# Redesigning a nanobody against PTS fructose transporter subunit IIA

The target is PTS fructose transporter subunit IIA from Sutterella sp. AM11-39.

Target sequence: MVTTYLFIIAHAPLAGALKQCAEHVFSHDARIADRVEAFDIPADSDTDEWRARIYEKLPKAPDSCLVLTDIVGATPFNIAESMLHADNTAVLSGMNLPMVLTAIVHRDESLADVVRVVSEAGIASAAKPALRKD

Starting nanobody, numbered sequentially along the chain: QVQLVESGGALVQPGGSLRLSCAASGFIFSIAAMRWYRQAPGKEREWVAGMILIFDFTSYEDSVKGRFTISRDDARNTVYLQMNSLKPEDTAVYYCNVLSRGNYWGQGTQVTVSS

Predicted starting complex, target first:
């Protein structure tokens, strides 16, 4: 069975925190998180060292990888973007917890479907205004 | 103990409608991820629709978008799949699935779309 791994690459400590939140939401089922890797990038990081470490962990074909990252143009994003050199790999920025949860739920679907559904979840969740009753 | 019970499968004519139910127990419903899959004879099981209940997010496989709607009834711990404009290609056993403290499956309900 082909699966889509989830790599979270973000400013420390955001990646680990998001992974822990997802494990909490899914009742700490280790099998839910077993294809999720969190990479917390420190402020003064050696970008080339991090690229090499994370690239080595990417799944081999036929499995796929979705990389979620935080801010376009920052060091974690630049590291995440370099993962696009690998086959069957995609990157989405501006991540939130709904995107992480959605990636886990849909990990056994095609990379194209995972990317589409995860992107939809992130946009929908951010765009739902809270109504203030005055 | 997690239990999922599908119901509502039937024989229906092309263009018809059908509503499937998945009654759930043994887990916290409001934080679950619940999904519908289907398996036609001789084919691999395929994802049809999903709902991530904690943030009320629904998603659909492309071939059913606009025809199928997933919904929830929290008072009855039940998710539904409303299937409209049914086609012979929708003929399959439909399975309810939950991702909560594990990955659990129901026994399935048969949907047959035939003249």
């Amino acid at each position: 069975m082909v699966t889509t791994y989830l790599f979270i690459i973000a400013h420390a400590p955001l990646a680990g925190a998001l992974k822990q939140c997802a494990e909490h939401v899914f009742s700490h089922d280790a099998r839910i998180a077993d294809r999720v890797e969190a990479f917390d990038i420190p402020a003064d990081s050696d970008t080339d060292e991090w690229r090499a470490r994370i690239y080595e962990k990417l799944p081999k074909a036929p499995d796929s990888c979705l990389v979620l990252t935080d801010i376009v143009g920052a060091t974690p994003f630049n590291i995440a973007e370099s993962m696009l050199h690998a086959d069957n790999t995609a990157v989405l920025s501006g991540m939130n917890l709904p995107m992480v949860l959605t990636a886990i739920v849909h990990r056994d679907e095609s990379l194209a479907d995972v990317v589409r559904v995860v992107s939809e979840a992130g946009i929908a969740s951010a765009a739902k205004p809270a109504l203030r009753k005055d | 103990q997690v239990q999922l019970v599908e119901s509502g499968g039937a024989l229906v004519q092309p263009g018809g409608s059908l509503r499937l139910s998945c009654a759930a127990s043994g887990f916290i419903f409001s934080i679950a991820a619940m999904r519908w899959y289907r398996q036609a004879p001789g084919k691999e099981r395929e994802w049809v629709a999903g709902m991530i209940l904690i943030f009320d997010f629904t998603s659909y496989e492309d071939s059913v978008k606009g025809r199928f709607t997933i919904s929830r009834d929290d008072a009855r711990n039940t998710v539904y799949l409303q299937m409209n404009s049914l086609k012979p290609e929708d003929t399959a056993v439909y399975y309810c699935n939950v991702l909560s403290r594990g990955n659990y499956w129901g026994q399935g309900t048969q949907v047959t779309v035939s003249s």

All structures and outcomes here are computed predictions, and none has been confirmed by experiment.

## F55W+D56Y

Q: In the binder's CDR2, F55 rests against target P98 and L101, while D56 has no lasting contact. What happens with larger aromatics at both positions?

A: The design comes out far behind the starting nanobody, its parent, in the prediction. It has no reliable pose, so its contacts are unknown. The two large rings may crowd the loop.

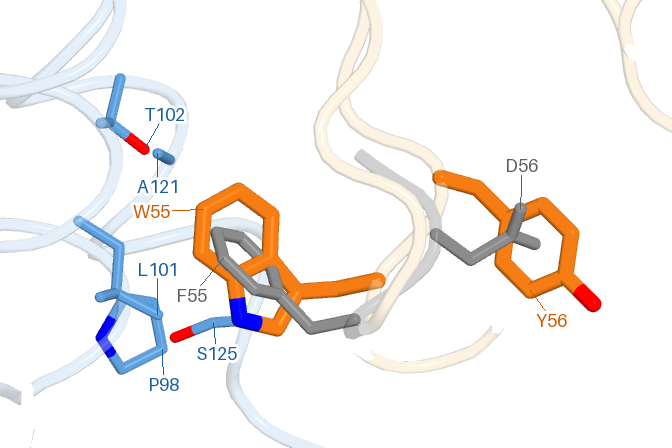
F55W+D56Y near target P98, L101 and T102, with old side chains gray, new ones orange and target residues blue. These views use one predicted model apiece and draw its polar contacts as dashes; only those that persist from model to model count as bonds in the text.

## F55N+D56Q

Q: How do polar amides fare in place of the same binder pair, the unengaged D56 and the F55 that meets target P98 and L101?

A: They are inferior by the score, and the model cannot place the binder with confidence. Asparagine is probably a poor partner for the greasy proline and leucine, though D56Q may contribute.

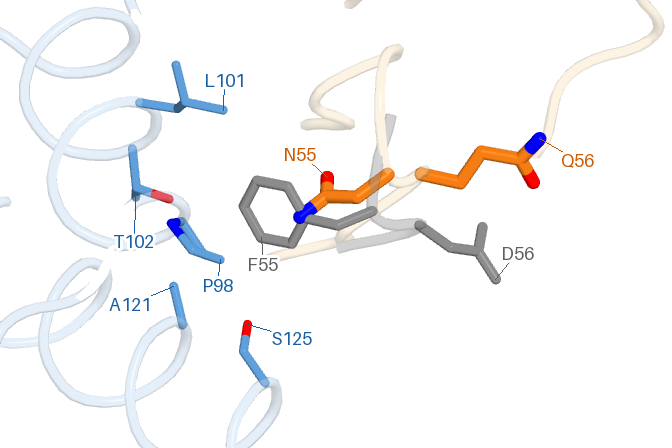
F55N+D56Q beside target P98, L101 and T102.

## I52F+R101L

Q: Binder I52, in CDR2, lies against T102 and V105 on a target helix. Binder R101, in CDR3, only grazes target S27 and D29. What do phenylalanine and leucine do here?

A: This design falls far behind in the prediction, with no dependable pose. Isoleucine already reaches the helix, so a rigid ring may lack room. The part played by R101L is unclear.

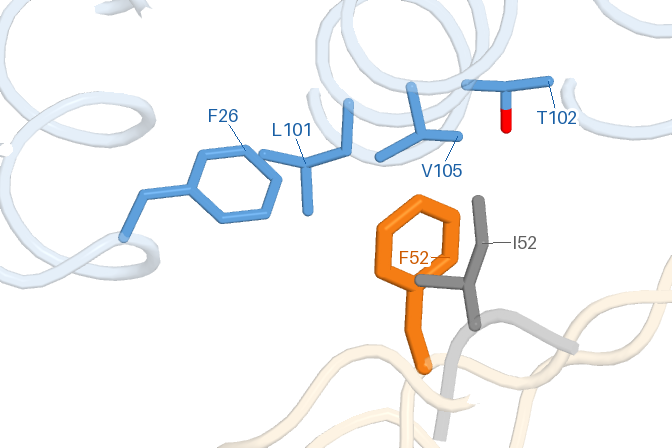
I52F with target F26, L101, T102 and V105.

## F57V+S59A

Q: The binder's CDR2 meets another target helix, with F57 covering V117, E120 and A121, and S59 touching V117 while hydrogen-bonding to target H106. What if both shrink?

A: By the score, the result is greatly inferior, and its placement is uncertain. Valine offers less surface than the ring and alanine has no hydroxyl, so either loss could be responsible.

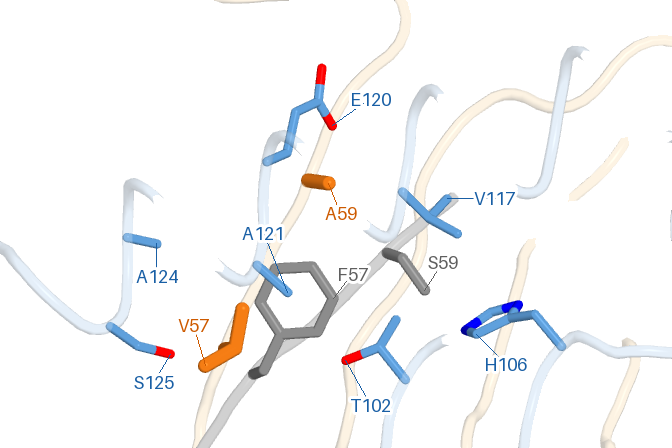
F57V+S59A near target H106, V117, E120 and A121.

## R101G+G102D

Q: In the binder's CDR3, R101 brushes target S27 and D29, and the backbone of G102 hydrogen-bonds to that same D29. How does a glycine and aspartate pair compare?

A: It comes out behind in the prediction, without a trustworthy pose. Removing a positive charge and adding a negative one beside target D29 may create repulsion. Losing glycine's flexibility at 102 could also matter.

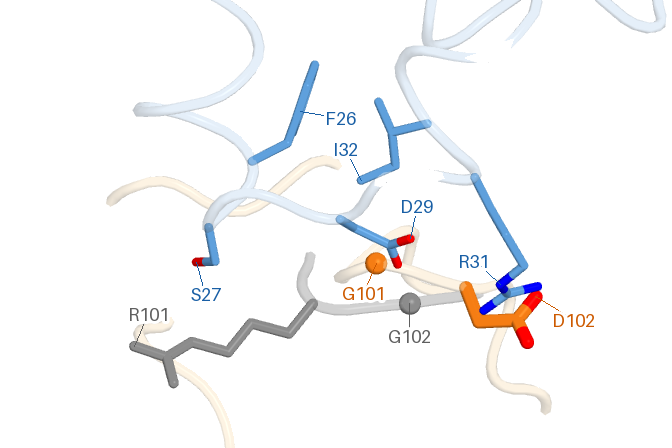
R101G+G102D superposed on the parent's pose, near target S27, D29 and R31.

## F57A+R101W

Q: Binder F57 spans target V117, E120 and A121, whereas binder R101 hardly reaches target S27 and D29. What follows from removing a ring at the first position and adding one at the second?

A: The design is far inferior by the score, and no convincing complex emerges. Alanine probably leaves the helix surface under F57 bare, but the tryptophan's effect cannot be separated from that.

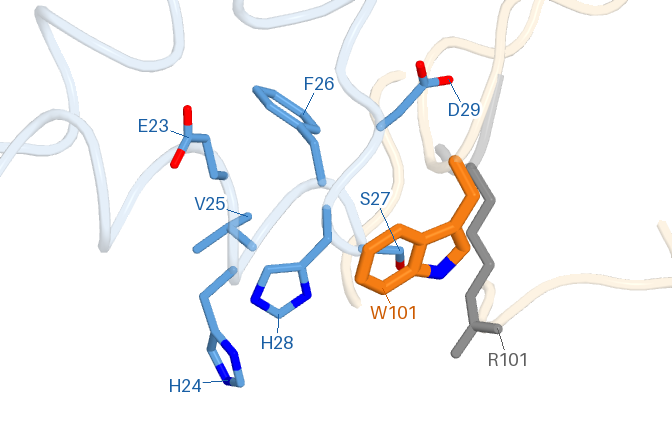
R101W superposed on the parent's pose, near target F26, S27, H28 and D29.

## I54L+S100D

Q: Binder I54, in CDR2, touches target V25, and binder S100, in CDR3, skims target F26, D29 and I32. How do leucine and aspartate perform?

A: The prediction puts them behind the parent and gives no firm pose. I54L changes shape while keeping size, whereas S100D brings a charge near acidic D29 and two hydrophobic target residues. That makes aspartate the likelier cause.

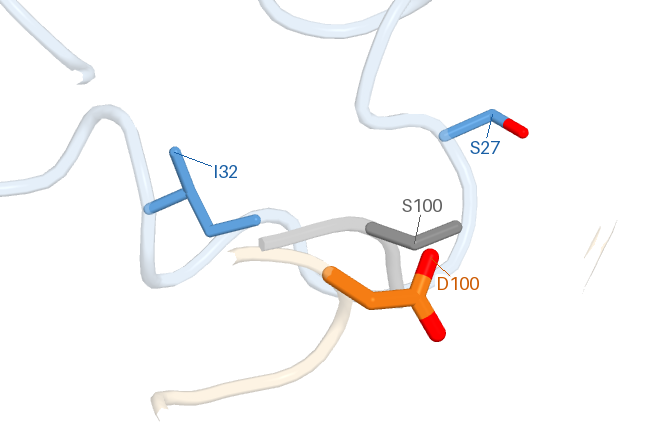
S100D beside target S27 and I32.

## L99F+S100G

Q: In the binder's CDR3, L99 leans on target V105, while S100 sits at the fringe of target F26, D29 and I32. What comes of enlarging the first and trimming the second?

A: This design comes out far ahead in the prediction and becomes the parent. Binder F99 reaches target I32 and I104 as well as V105, and G100 just brushes target F26. The ring seems to fill a hydrophobic patch that leucine only partly covers, perhaps helped by a more flexible neighbor.

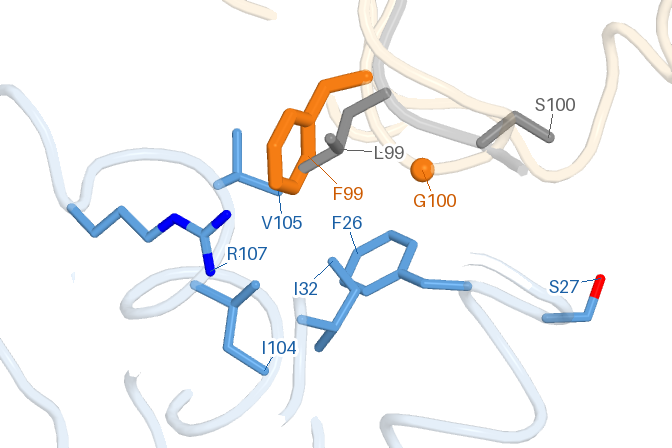
L99F+S100G among target F26, I32, I104 and V105.

## R35W+F55G

Q: Binder R35, in CDR1, hydrogen-bonds to the backbone of target V105, and binder F55 contacts target P98 and L101. What happens with tryptophan at 35 and glycine at 55?

A: The pair is inferior by a wide margin in the score, and the pose is unresolved. Glycine leaves no side chain to meet target P98, and tryptophan may be too bulky beside target V105.

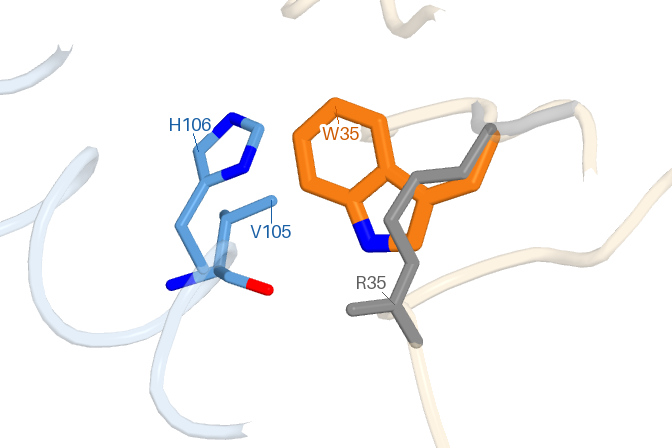
R35W superposed on the parent's pose, beside target V105 and H106.

## I52N+F55L

Q: Binder I52 sits on target T102 and V105, and binder F55 on P98 and L101 of the same helix. How do asparagine and leucine serve in their places?

A: They land far behind in the prediction, with no credible pose. Leucine keeps position 55 hydrophobic, so suspicion falls more on the polar asparagine facing target V105.

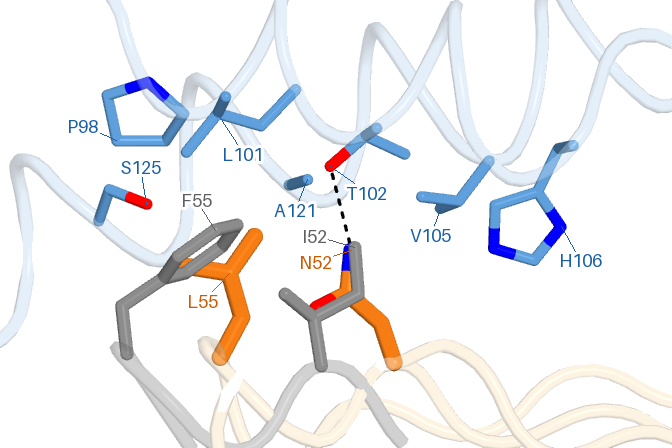
I52N+F55L along target P98, L101, T102 and V105.

## D56Q+F57I

Q: In this parent, binder D56 lightly touches target K128, and binder F57 lies across target V117, E120, A121 and A124. What do glutamine and isoleucine change?

A: The design is inferior by the score. Binder Q56 holds no contact, and I57 leaves the helix for target P98. Its neighbors rearrange too: binder F55 trades target P98 for V25, I52 trades target T102 for L101, and W47 gains target V117. A flat ring at 57 may be what keeps CDR2 seated.

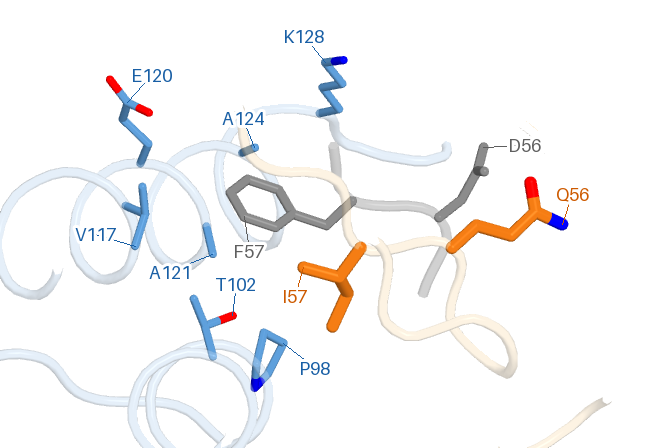
D56Q+F57I with target P98, V117, E120, A121, A124 and K128.

## S59A+G100S

Q: Binder S59 hydrogen-bonds to target H106 and touches V117, while binder G100 grazes target F26. What if 59 loses its hydroxyl and 100 returns to serine?

A: The prediction leaves this design far behind, with its pose in doubt. Alanine cannot make the bond to H106, and serine may restrict the loop around binder F99. Both designs containing S59A lose heavily, though neither tests it alone.

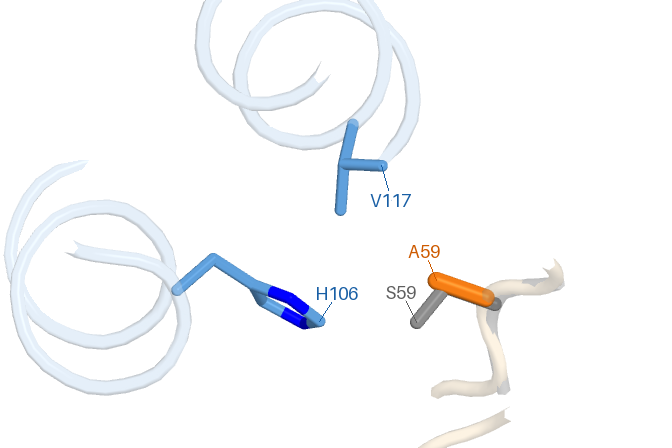
S59A superposed on the parent's pose, beside target H106 and V117.

## R35L+R101Y

Q: Binder R35 donates a hydrogen bond to the backbone of target V105, and binder R101 now skirts target S27 and H28. How does the design fare with leucine and tyrosine replacing these arginines?

A: It is superior by the score and takes over as the parent. Binder L35 nestles against target V105, Y101 rests on target H28, and F99 adds target F26. Close packing seems to outweigh the lost hydrogen bond, although the credit cannot be divided between the replacements.

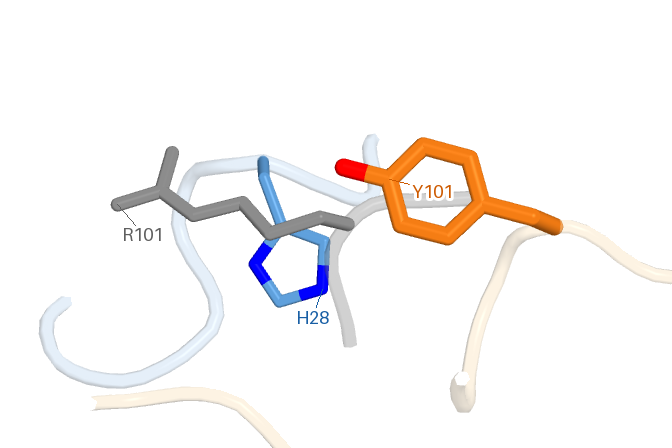
R101Y beside target H28, with the earlier binder superposed on this design's pose.

## F55Y+S59K

Q: Binder F55 contacts target P98 and L101, and binder S59 sits against target V117 with a hydrogen bond to H106. What does a hydroxyl on the ring do, together with a lysine at 59?

A: The score rates the combination far inferior, and the model settles on no pose. Lysine may be too long for the serine's spot, and tyrosine may push a polar group into hydrophobic surroundings.

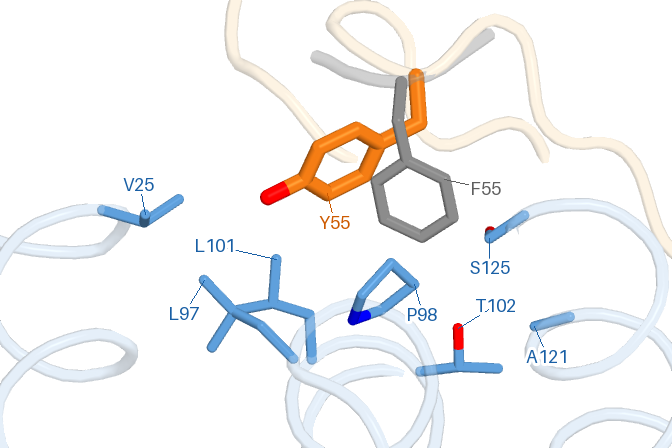
F55Y superposed on the parent's pose, near target V25, P98 and L101.

## F55K+G102T

Q: Binder F55 still rests on target P98 and L101, while G102 in the binder's CDR3 no longer keeps a contact. How do lysine and threonine compare?

A: They come out far behind in the prediction, and the binder's position is unreliable. A charge probably suits the patch around target P98 poorly, and a branched threonine may strain CDR3.

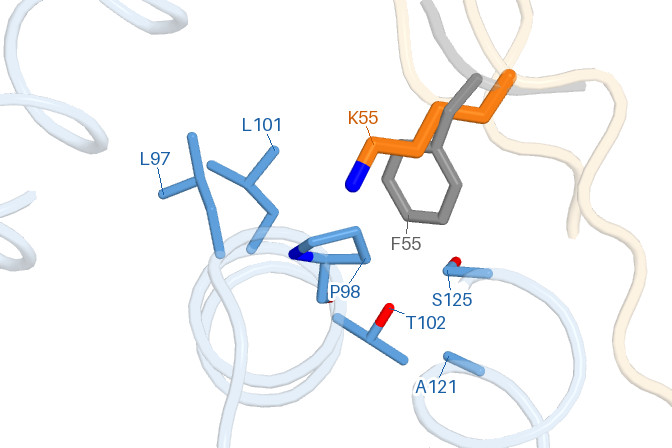
F55K superposed on the parent's pose, near target L97, P98 and L101.

## F55L+F99L

Q: Binder F55 touches target P98 and L101, and binder F99 now reaches target F26, I32, I104, V105 and R107. What happens when both become leucine?

A: This design is inferior to the parent by the score. Binder L55 keeps both partners, but L99 retains F26, I32 and V105 while losing I104 and R107. The cost therefore seems to lie at 99, consistent with the earlier gain from L99F+S100G.

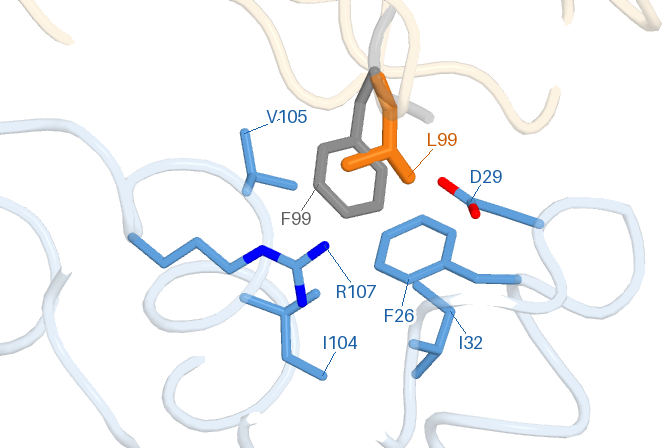
F99L among target F26, I32, I104, V105 and R107.

## A33S+G100A

Q: Binder A33, in CDR1, touches target V105, and binder G100 is now in faint contact with target D29. What does a slightly larger residue at each position do?

A: The design finishes behind in the prediction. Binder S33 still meets target V105, and A100 grazes target F26 and D29. Binder Y37 gains target E109, while F99 loses target R107. These small shifts do not clearly explain the result, though a hydroxyl may be unwelcome beside valine.

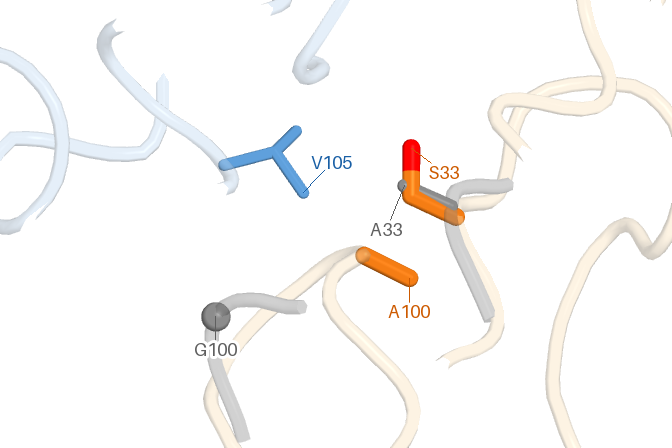
A33S+G100A with target V105, the parent superposed on this design's pose.

## I28D+F55I

Q: Binder I28, in CDR1, has no persistent target contact, and binder F55 lies against target P98 and L101. How do aspartate and isoleucine fare?

A: The pair comes out ahead in the prediction and is kept. Binder D28 also stays clear of the target, and I55 holds target P98 while giving up L101. The contacts do not explain the gain, but position 55 evidently can do without a ring.

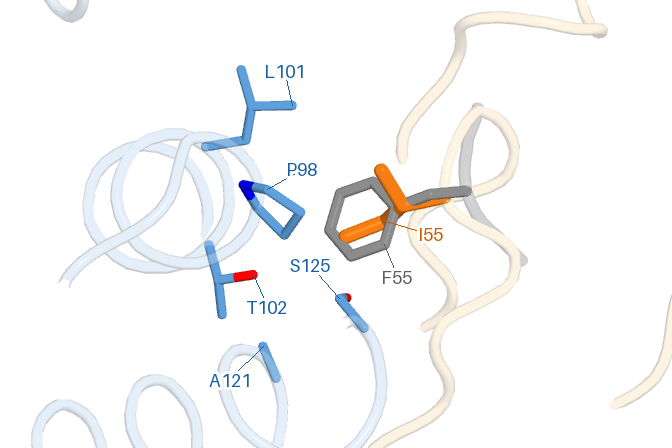
F55I near target P98, L101 and T102.

## The final design

The best design carries I28D+R35L+F55I+L99F+S100G+R101Y. It is far superior to the starting nanobody by the score, and its interface is predicted with confidence.

Final sequence: QVQLVESGGALVQPGGSLRLSCAASGFDFSIAAMLWYRQAPGKEREWVAGMILIIDFTSYEDSVKGRFTISRDDARNTVYLQMNSLKPEDTAVYYCNVFGYGNYWGQGTQVTVSS

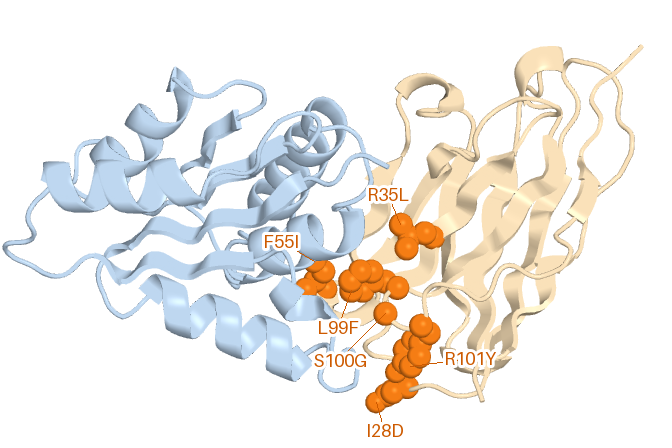
The whole final complex, with the target pale blue, the binder pale orange and side chains that differ from the start as orange spheres.

## What this target wants from a binder

The predictions favor hydrophobic packing around target V105, supplied by binder A33, L35, I52 and F99. Phenylalanine suits 99 because it also reaches target F26, I32 and I104, and it does best with glycine beside it at 100. Tyrosine at 101 accompanies a gain, though its contact with target H28 does not persist in the final model.

In CDR2, the favored arrangement is isoleucine at 54 against target V25, a hydrophobic residue at 55 against target P98, and phenylalanine at 57 across target V117, E120, A121 and A124. Small, polar S59 sits beside target V117.

The binder's framework completes the modelled interface. W47 covers target H106, E109 and V117, while Y37 hydrogen-bonds to target E109 and the Y60 backbone to target R116. Binder D62 and K65 form salt bridges with target R116 and E120, respectively.

The predictions disfavor shrinking binder F57 or F99, replacing I52 or S59, putting glycine, tryptophan or a polar side chain at 55, and adding acids to CDR3 near target D29. Every replacement is tested as part of a pair, so these preferences for individual positions remain inferences.